Side-chain changes in a minibinder designed against clostridial shikimate kinase

Target, shikimate kinase from Clostridia (possibly a single domain): MKKTNIILIGFMATGKTSVGKKTAGILNMDFVDTDLLIEESLGLTVPEIFAKFGENYFREKESQIVQEVANKNNTVVATGGGIVLNPGNMKALGSTGIIFWLKAPVELIYERVKNDGYRPLAYNKSIKDIEDMYKKRYNLYEKYNDFSIDVSGKSVENIAGEIVAYYKNISF

Starting design, an 80-residue minibinder: EEKGFSEEELDEAFKEFLEKVKKPKRLRRKRFKEIAREIFVKLVRGGSLDSEELIILEYLFGDAVMILRFLNFAEDFRNR

Backbone model:
């Protein structure tokens, strides 16, 4: 079965939406964002959904959207940062699409904080919880991707170009 | 273990945070600001973030630097 979709995974700060729109434009493909589709289906924003109904409800709606998106063709799909938490999502998306991980090193985050002139960060329980969440998701992104792109120091255009090059190379 | 801060003290602390940082565009919306405030109050009172709140903060701030600033400010205020 030919995989015609392009799936972007990674942390929110990696530019998945901007890169996805650029990639879709180059390839003359459709573009969708799973978080926006969830918001449209419920008439609520992601923070409102989490605050009112909790994570389990959001993850159920996300999985429903993924099943619909996986049935598309020639579509670039930007995903939420937690899409990888459900193996069923990745099975569905990977069955019809090639999965690209937009990878950003954790140290870039700390460098930006230092450059803003804020006090050195004191480690606490909440920072530890953030690190643990990022480590778990990092391992899942590494597990599920077909190709990873380090986004450090690259423009949206350059990253989209790498996706397009890889996608065309394996289309045979 | 909670700290005994009044609602007025908590409101003033949250406003102080928003003034210190360039307010993220999403927090200009009243509903998003209210959600961020509720998480701030929980942290100041000694609570821990859960996975839902971490996801909300990623969405509200859009970048981890702002999340780290938010957490550091709440911790500094708690220790005053």
């Amino acid at each position: 079965m030919k995989k015609t979709n392009i799936i972007l995974i990674g942390f929110m700060a990696t530019g998945k939406t901007s890169v996805g729109k650029k990639t879709a434009g180059i390839l003359n493909m459709d573009f969708v964002d799973t978080d926006l589709l969830i918001e449209e289906s419920l008439g609520l924003t992601v923070p409102e959904i989490f605050a009112k109904f909790g994570e389990n409800y959001f993850r159920e709606k996300e999985s429903q959207i993924v099943q619909e998106v996986a049935n598309k063709n020639n579509t670039v799909v930007a995903t939420g940062g937690g899409i990888v938490l459900n193996p069923g999502n990745m099975k569905a998306l990977g069955s019809t699409g090639i999965i690209f991980w937009l990878k950003a090193p954790v140290e870039l985050i700390y460098e930006r904080v230092k450059n803003d002139g804020y006090r050195p960060l004191a480690y606490n329980k909440s920072i530890k919880d953030i690190e643990d969440m990022y480590k778990k998701r990092y391992n899942l992104y590494e597990k599920y991707n077909d190709f990873s792109i380090d986004v450090s120091g690259k423009s949206v255009e350059n990253i989209a170009g790498e996706i397009v090059a890889y996608y065309k190379n394996i289309s045979f | 273990e909670e700290k005994g801060f009044s609602e007025e003290e908590l409101d003033e602390a949250f406003k102080e945070f928003l003034e210190k940082v360039k307010k993220p565009k999403r927090l200009r919306r009243k509903r998003f600001k209210e959600i961020a405030r509720e998480i701030f109050v929980k942290l100041v009172r000694g609570g821990s973030l859960d996975s839902e709140e971490l996801i909300i903060l990623e969405y509200l701030f859009g970048d981890a630097v702002m999340i780290l600033r938010f957490l550091n400010f709440a911790e500094d205020f708690r220790n005053r």

The site includes a helical stretch of the target from Val46 to Glu55, the loop around Met12, and a region running from Ile109 to Arg137. The starting binder meets the first mainly with helices 2 and 3, the second with helix 3, and the third mainly with helices 3 and 4. All structures and effects described here come from computation, not from experiment. Each step changes binder residues in the best design so far and is judged against that design.

Step 1 combines p.Glu52Tyr, p.Tyr59Met and p.Gly62Leu, and the modelled interaction gets weaker. In the starting helix 3, Glu52 hydrogen-bonds to the backbone of target Glu55, while Tyr59 lies against target Met12, Val46 and Pro47 and bonds to Glu39. Binder Gly62, in the following loop, only grazes the target. The variant cannot be placed reliably, so its contacts are unknown and no single change can be blamed. The starting design stays.

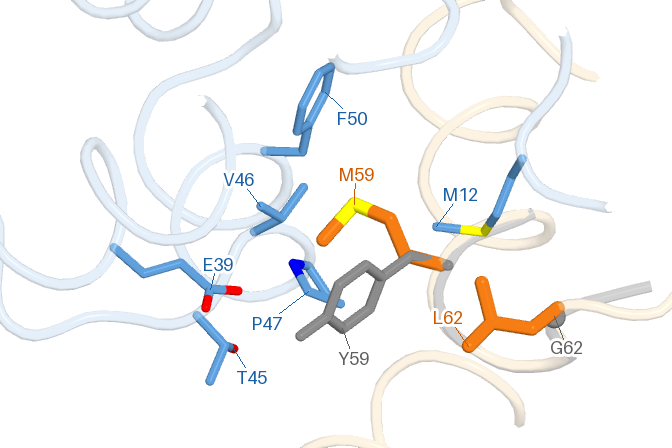
Changes p.Tyr59Met and p.Gly62Leu, laid onto the earlier pose near target Met12, Glu39 and Pro47, with old side chains gray, new ones orange and target residues blue. The close-ups each come from a single predicted structure, whose polar contacts are dashed; a bond that most other predictions lack is treated as absent in the text.

Step 2, p.Ala64Ile, makes the predicted interaction stronger. The alanine in helix 4 scarcely reaches target Ile109 and Tyr134, whereas isoleucine rests against both. Elsewhere, binder Leu71 gains contact with target Ile127, and binder Leu54 loses target Met133. The larger nonpolar side chain probably fills a hydrophobic space that a methyl group leaves open. Ile64 is carried forward.

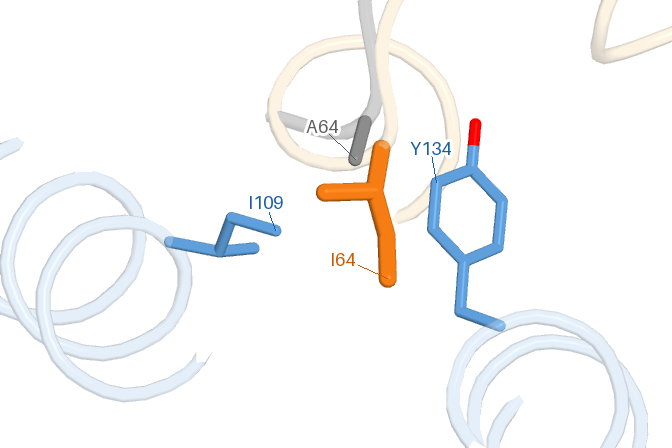
Change p.Ala64Ile beside target Ile109 and Tyr134.

With p.Ile64Thr in step 3, the modelled interaction becomes much weaker. Isoleucine sits against target Ile109 and Tyr134, but no dependable pose emerges for the threonine variant. Both residues branch at the beta carbon, so the results suggest that nonpolar bulk matters here more than branching. Ile64 stays.

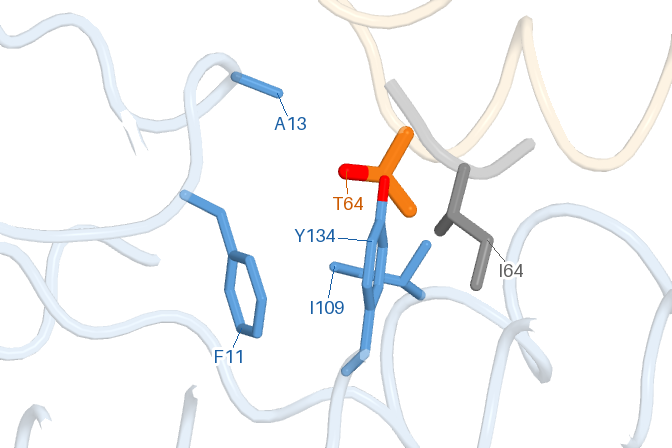
Change p.Ile64Thr with target Phe11, Ala13, Ile109 and Tyr134.

Step 4 pairs p.Arg31Ser with p.Ser48Glu, and the computed interaction strengthens. In helix 2, Ser31 replaces the arginine's salt bridge to target Glu48 with a hydrogen bond. At binder loop position 48, serine only brushes target Lys125 and Ser126, while glutamate lies against Lys125, whose positive charge may suit it. Binder Asp63 and Val65 also gain contact with target Ala13 and Ile109, respectively. Both changes are kept, although their contributions cannot be separated.

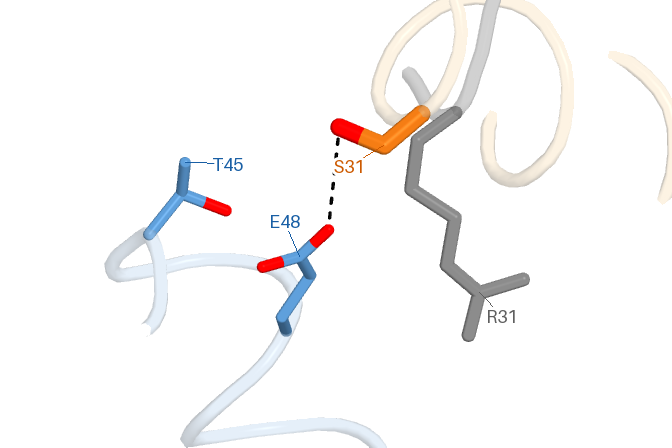
Change p.Arg31Ser near target Thr45 and Glu48.

Step 5, p.Glu75Lys, leaves the modelled interaction essentially unchanged. This helix 4 glutamate skims target Asn124, and lysine is similarly marginal beside target Tyr123 and Asn124. With so little contact at this stage, the sign of the charge seems to matter little. Glu75 is retained.

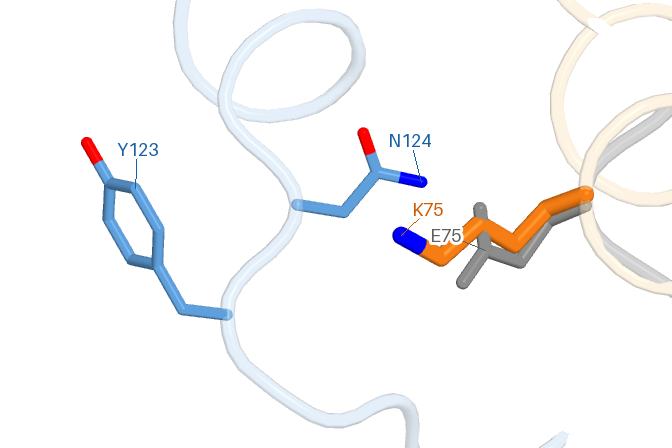
Change p.Glu75Lys near target Tyr123 and Asn124.

In step 6, p.Glu58Trp greatly weakens the predicted interaction. Glu58 in helix 3 touches target Met12 and forms a salt bridge with target Arg137. Tryptophan reaches target Phe11, Met12 and Met133 but gives up that bridge. Binder Val65 gains target Asp116, yet binder Tyr59 loses its packing against target Asp35, and binder Gly62 and Asp63 lose their contacts with target Ala13. Added hydrophobic surface apparently cannot repay the lost charge pair and the disturbance nearby. The change is dropped.

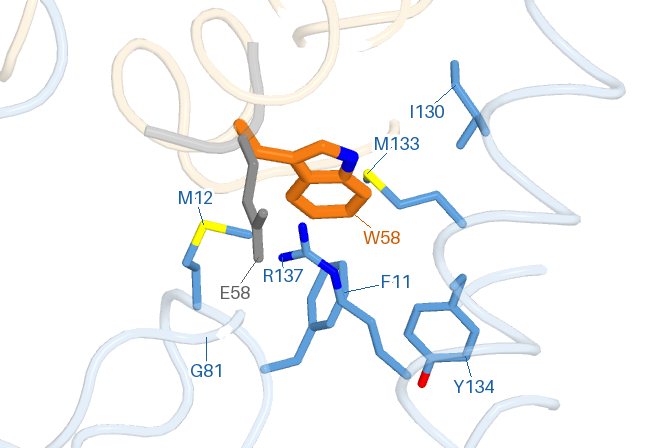
Change p.Glu58Trp among target Phe11, Met12, Met133 and Arg137.

Step 7 introduces p.Tyr59Val, and the modelled interaction is far weaker. The tyrosine now spans target Met12, Asp35, Val46 and Pro47, with a hydrogen bond to Asp35. Valine keeps only Val46 and Pro47. It is probably too short to link this helical patch to the Met12 loop, and it has no polar tip. Tyr59 remains.

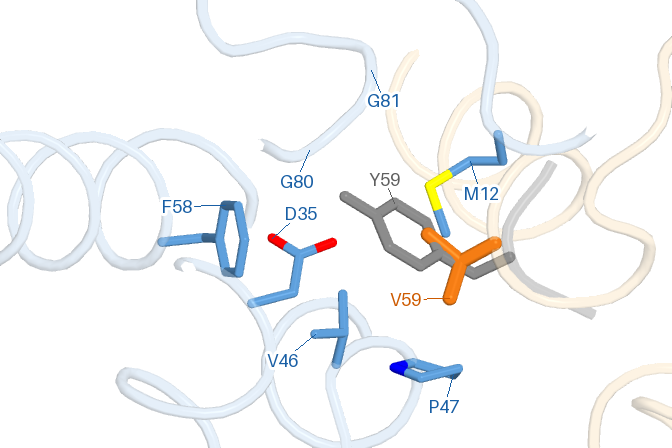
Change p.Tyr59Val with target Met12, Asp35, Val46 and Pro47.

Step 8 brings together p.Tyr59Glu, p.Leu68Trp and p.Asn72Tyr, giving a much weaker computed interaction. Glu59 loses the tyrosine's contact with target Met12 and puts a negative charge close to target Asp35. In helix 4, Trp68 keeps the leucine's contacts with target Tyr110 and Val113 and adds Glu131. Binder Tyr72 trades a hydrogen bond to the backbone of target Arg119 for packing against Val113, Leu121 and Ile127. Losing Tyr59 is a plausible cause, given step 7, and repulsion may add to it, but the changes are not tested separately. None is kept.

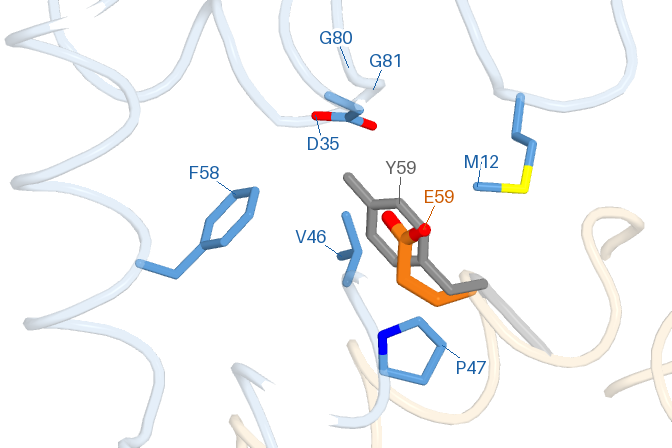
Change p.Tyr59Glu with target Met12, Asp35, Val46 and Pro47.

After p.Gly62Asp in step 9, the predicted interaction is weaker. The glycine backbone hydrogen-bonds to the backbone of target Ala13, whereas aspartate makes only glancing contact with Met12 and Ala13. Binder Asp63 and Val65 also part from target Ala13 and Ile109, respectively. Having no side chain may let the two loops approach closely, which would also fit the leucine variant in step 1. Gly62 stays.

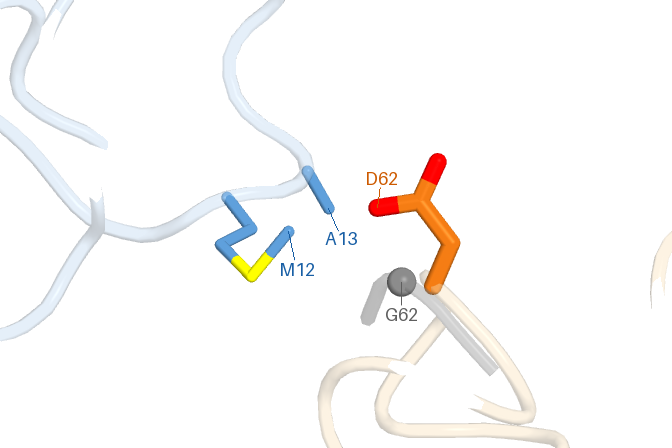
Change p.Gly62Asp beside target Met12 and Ala13.

Step 10 is p.Arg69His, and the modelled interaction holds about level. Arg69 in helix 4 forms a salt bridge with target Asp116. Histidine hydrogen-bonds to that residue and lies against it and target Tyr118, while the bridge between binder Asp76 and target Arg119 disappears. The gains and losses may roughly cancel, and Arg69 is retained.

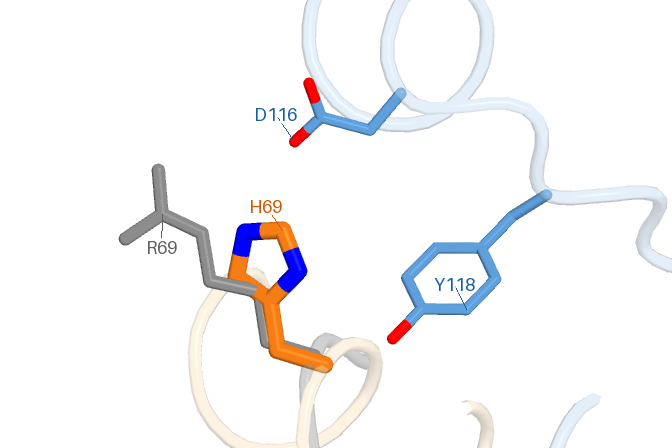
Change p.Arg69His near target Asp116 and Tyr118.

Step 11, p.Glu58Tyr, sharply weakens the computed interaction. The glutamate contacts target Met12 and pairs with Arg137, but the position of the tyrosine variant is too uncertain to assign contacts. Together with the tryptophan result, this suggests that a bulky neutral ring is a poor substitute for the carboxylate. Glu58 stays.

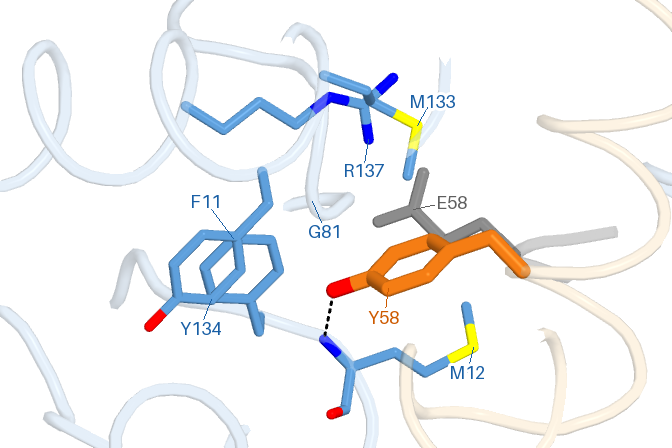
Change p.Glu58Tyr among target Met12, Met133, Tyr134 and Arg137.

In step 12, p.Glu48Phe and p.Asn72Arg together weaken the modelled interaction. Binder Phe48 gives up the contact with target Lys125 and hardly reaches Ala122 and Ser126. Binder Arg72 bonds to the backbone of target Asp116 in place of Arg119, and brings its positive charge near that arginine. The binder also loses contacts with target Ala13 and Ile109, as in step 9. Either the repulsion or the lost contacts could be responsible, and both changes are discarded.

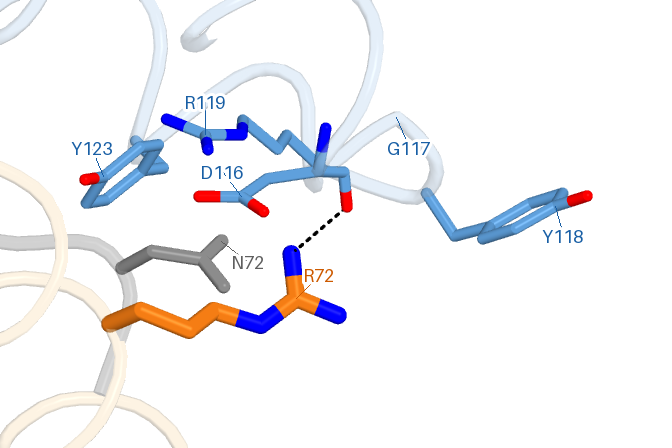
Change p.Asn72Arg near target Asp116, Tyr118 and Arg119.

Step 13 introduces p.Ile55Asn, and the predicted interaction gets stronger. The isoleucine in helix 3 lies against target Phe50 and Glu55. Asparagine still touches Phe50 and hydrogen-bonds to target Glu55, Arg59 and Arg137. Binder Ser51 gains a bond to target Glu55, and binder Glu58 gains a bond to the backbone of target Met12 and contact with Met133. A small amide seems to suit these charged surroundings well enough to outweigh binder Tyr59 losing target Asp35 and binder Leu60 losing target Pro47. Asn55 is carried forward.

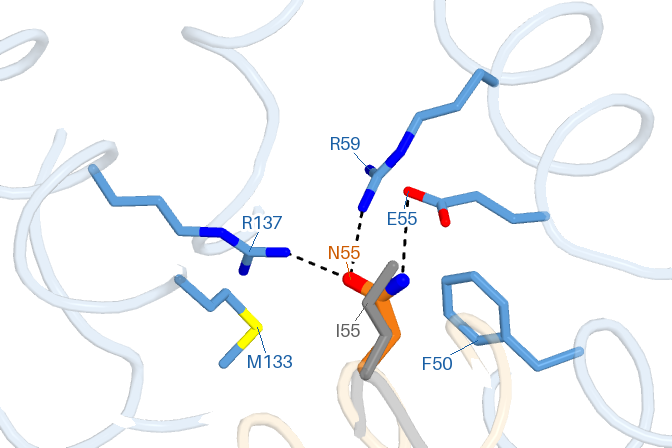
Change p.Ile55Asn with target Phe50, Glu55, Arg59 and Arg137.

Step 14 combines p.Glu52Trp and p.Asp63Ile, and the modelled interaction becomes far weaker. Binder Glu52 lies along target Phe50, Gly54 and Glu55 and bonds to the Glu55 backbone, while binder Asp63 now only grazes target Ala13. The variant has no trustworthy pose, so new contacts cannot explain the result. An aromatic residue at position 52 also features in step 1, but neither step isolates it. Both changes are dropped.

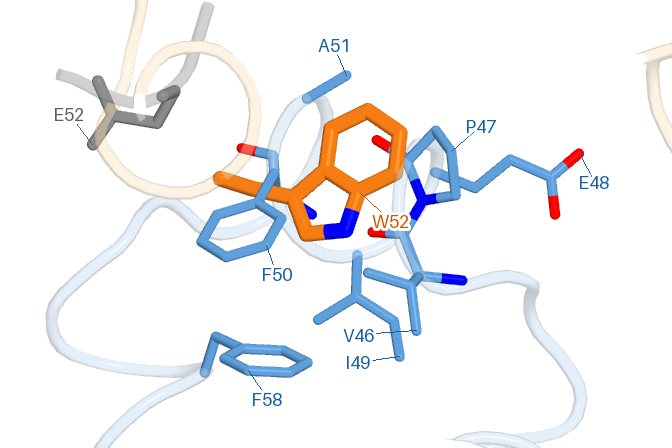
Change p.Glu52Trp, laid onto the earlier pose near target Pro47, Phe50 and Ala51.

With p.Leu49Phe in step 15, the computed interaction weakens greatly. This loop leucine touches target Ser126, and phenylalanine adds Ile130. Binder Leu54, Ile64 and Val65 gain contacts as well. However, binder Glu58 loses its bond to the backbone of target Met12, and binder Leu71 leaves target Ser126 and Ile127. The ring may shift how the binder sits, though the contacts do not clearly explain so large an effect. Leu49 stays.

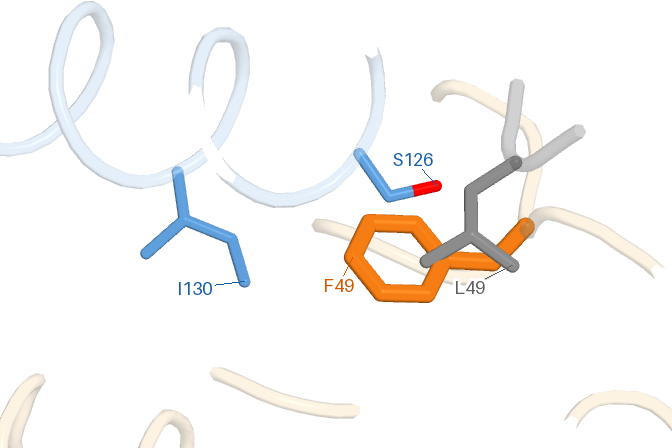
Change p.Leu49Phe beside target Ser126 and Ile130.

Step 16 applies p.Gly4Asp, p.Phe32Asn and p.Leu68Lys, and the modelled interaction grows stronger. Binder position 4 has no consistent target contact before or after. In helix 2, Asn32 keeps the phenylalanine's contacts with target Thr45 and Pro47 and adds a hydrogen bond to Thr45. Where binder Leu68 touches target Tyr110 and Ile127, lysine runs along Val113, Ile127 and Glu131, bonds to the backbones of Ile109 and Glu111, and forms a salt bridge with Glu131. Its hydrocarbon stem and charged tip appear to suit this mixed surface. Among other shifts, binder Tyr59 regains a bond to target Glu39, and binder Leu71 loses target Ile130. All three changes are kept, and none can be credited alone.

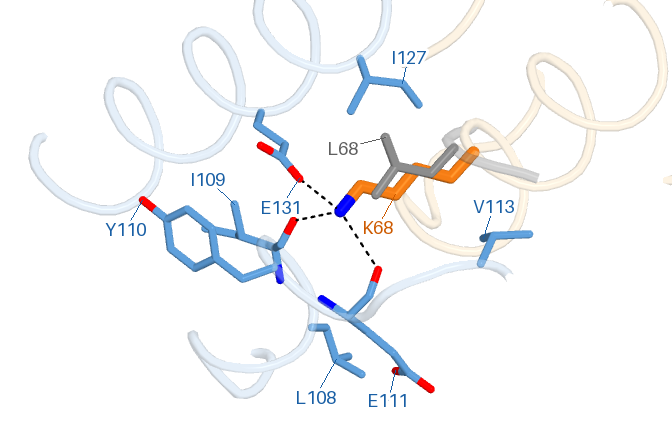
Change p.Leu68Lys among target Ile109, Glu111, Val113, Ile127 and Glu131.

The design from step 16 is the best overall, with a confidently modelled interface and a predicted interaction far stronger than at the start. It carries p.Gly4Asp, p.Arg31Ser, p.Phe32Asn, p.Ser48Glu, p.Ile55Asn, p.Ala64Ile and p.Leu68Lys.

Final design: EEKDFSEEELDEAFKEFLEKVKKPKRLRRKSNKEIAREIFVKLVRGGELDSEELNILEYLFGDIVMIKRFLNFAEDFRNR

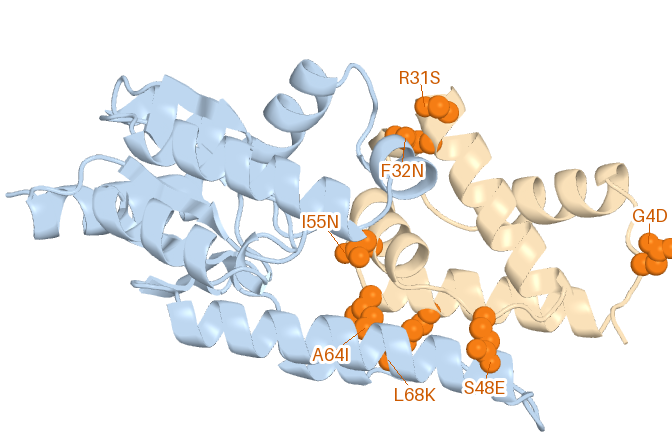
The whole final complex, with the target pale blue, the binder pale orange and side chains that differ from the start as orange spheres.

Against this target, the predictions favor an interface carried by binder helices 3 and 4. Single changes support a small amide at position 55 facing target Glu55, Arg59 and Arg137, and a carboxylate at 58 paired with target Arg137. They also support tyrosine at 59 reaching from target Pro47 to Met12, glycine at 62 in the connecting loop, and a sizeable aliphatic residue at 64 against target Ile109 and Tyr134. Combined changes give less direct support to small polar residues at binder positions 31 and 32, glutamate at 48 near target Lys125, and lysine at 68 near target Glu131.

The predictions disfavor aromatic rings at binder positions 49 and 58, and possibly 52, as well as a shorter side chain at 59, aspartate at 62 and threonine at 64. Like charges beside target Asp35 or Arg119 are probably also best avoided. Overall, the models favor nonpolar bulk where a hydrophobic gap seems to exist, and complementary polar groups where the target presents charges or exposed backbone.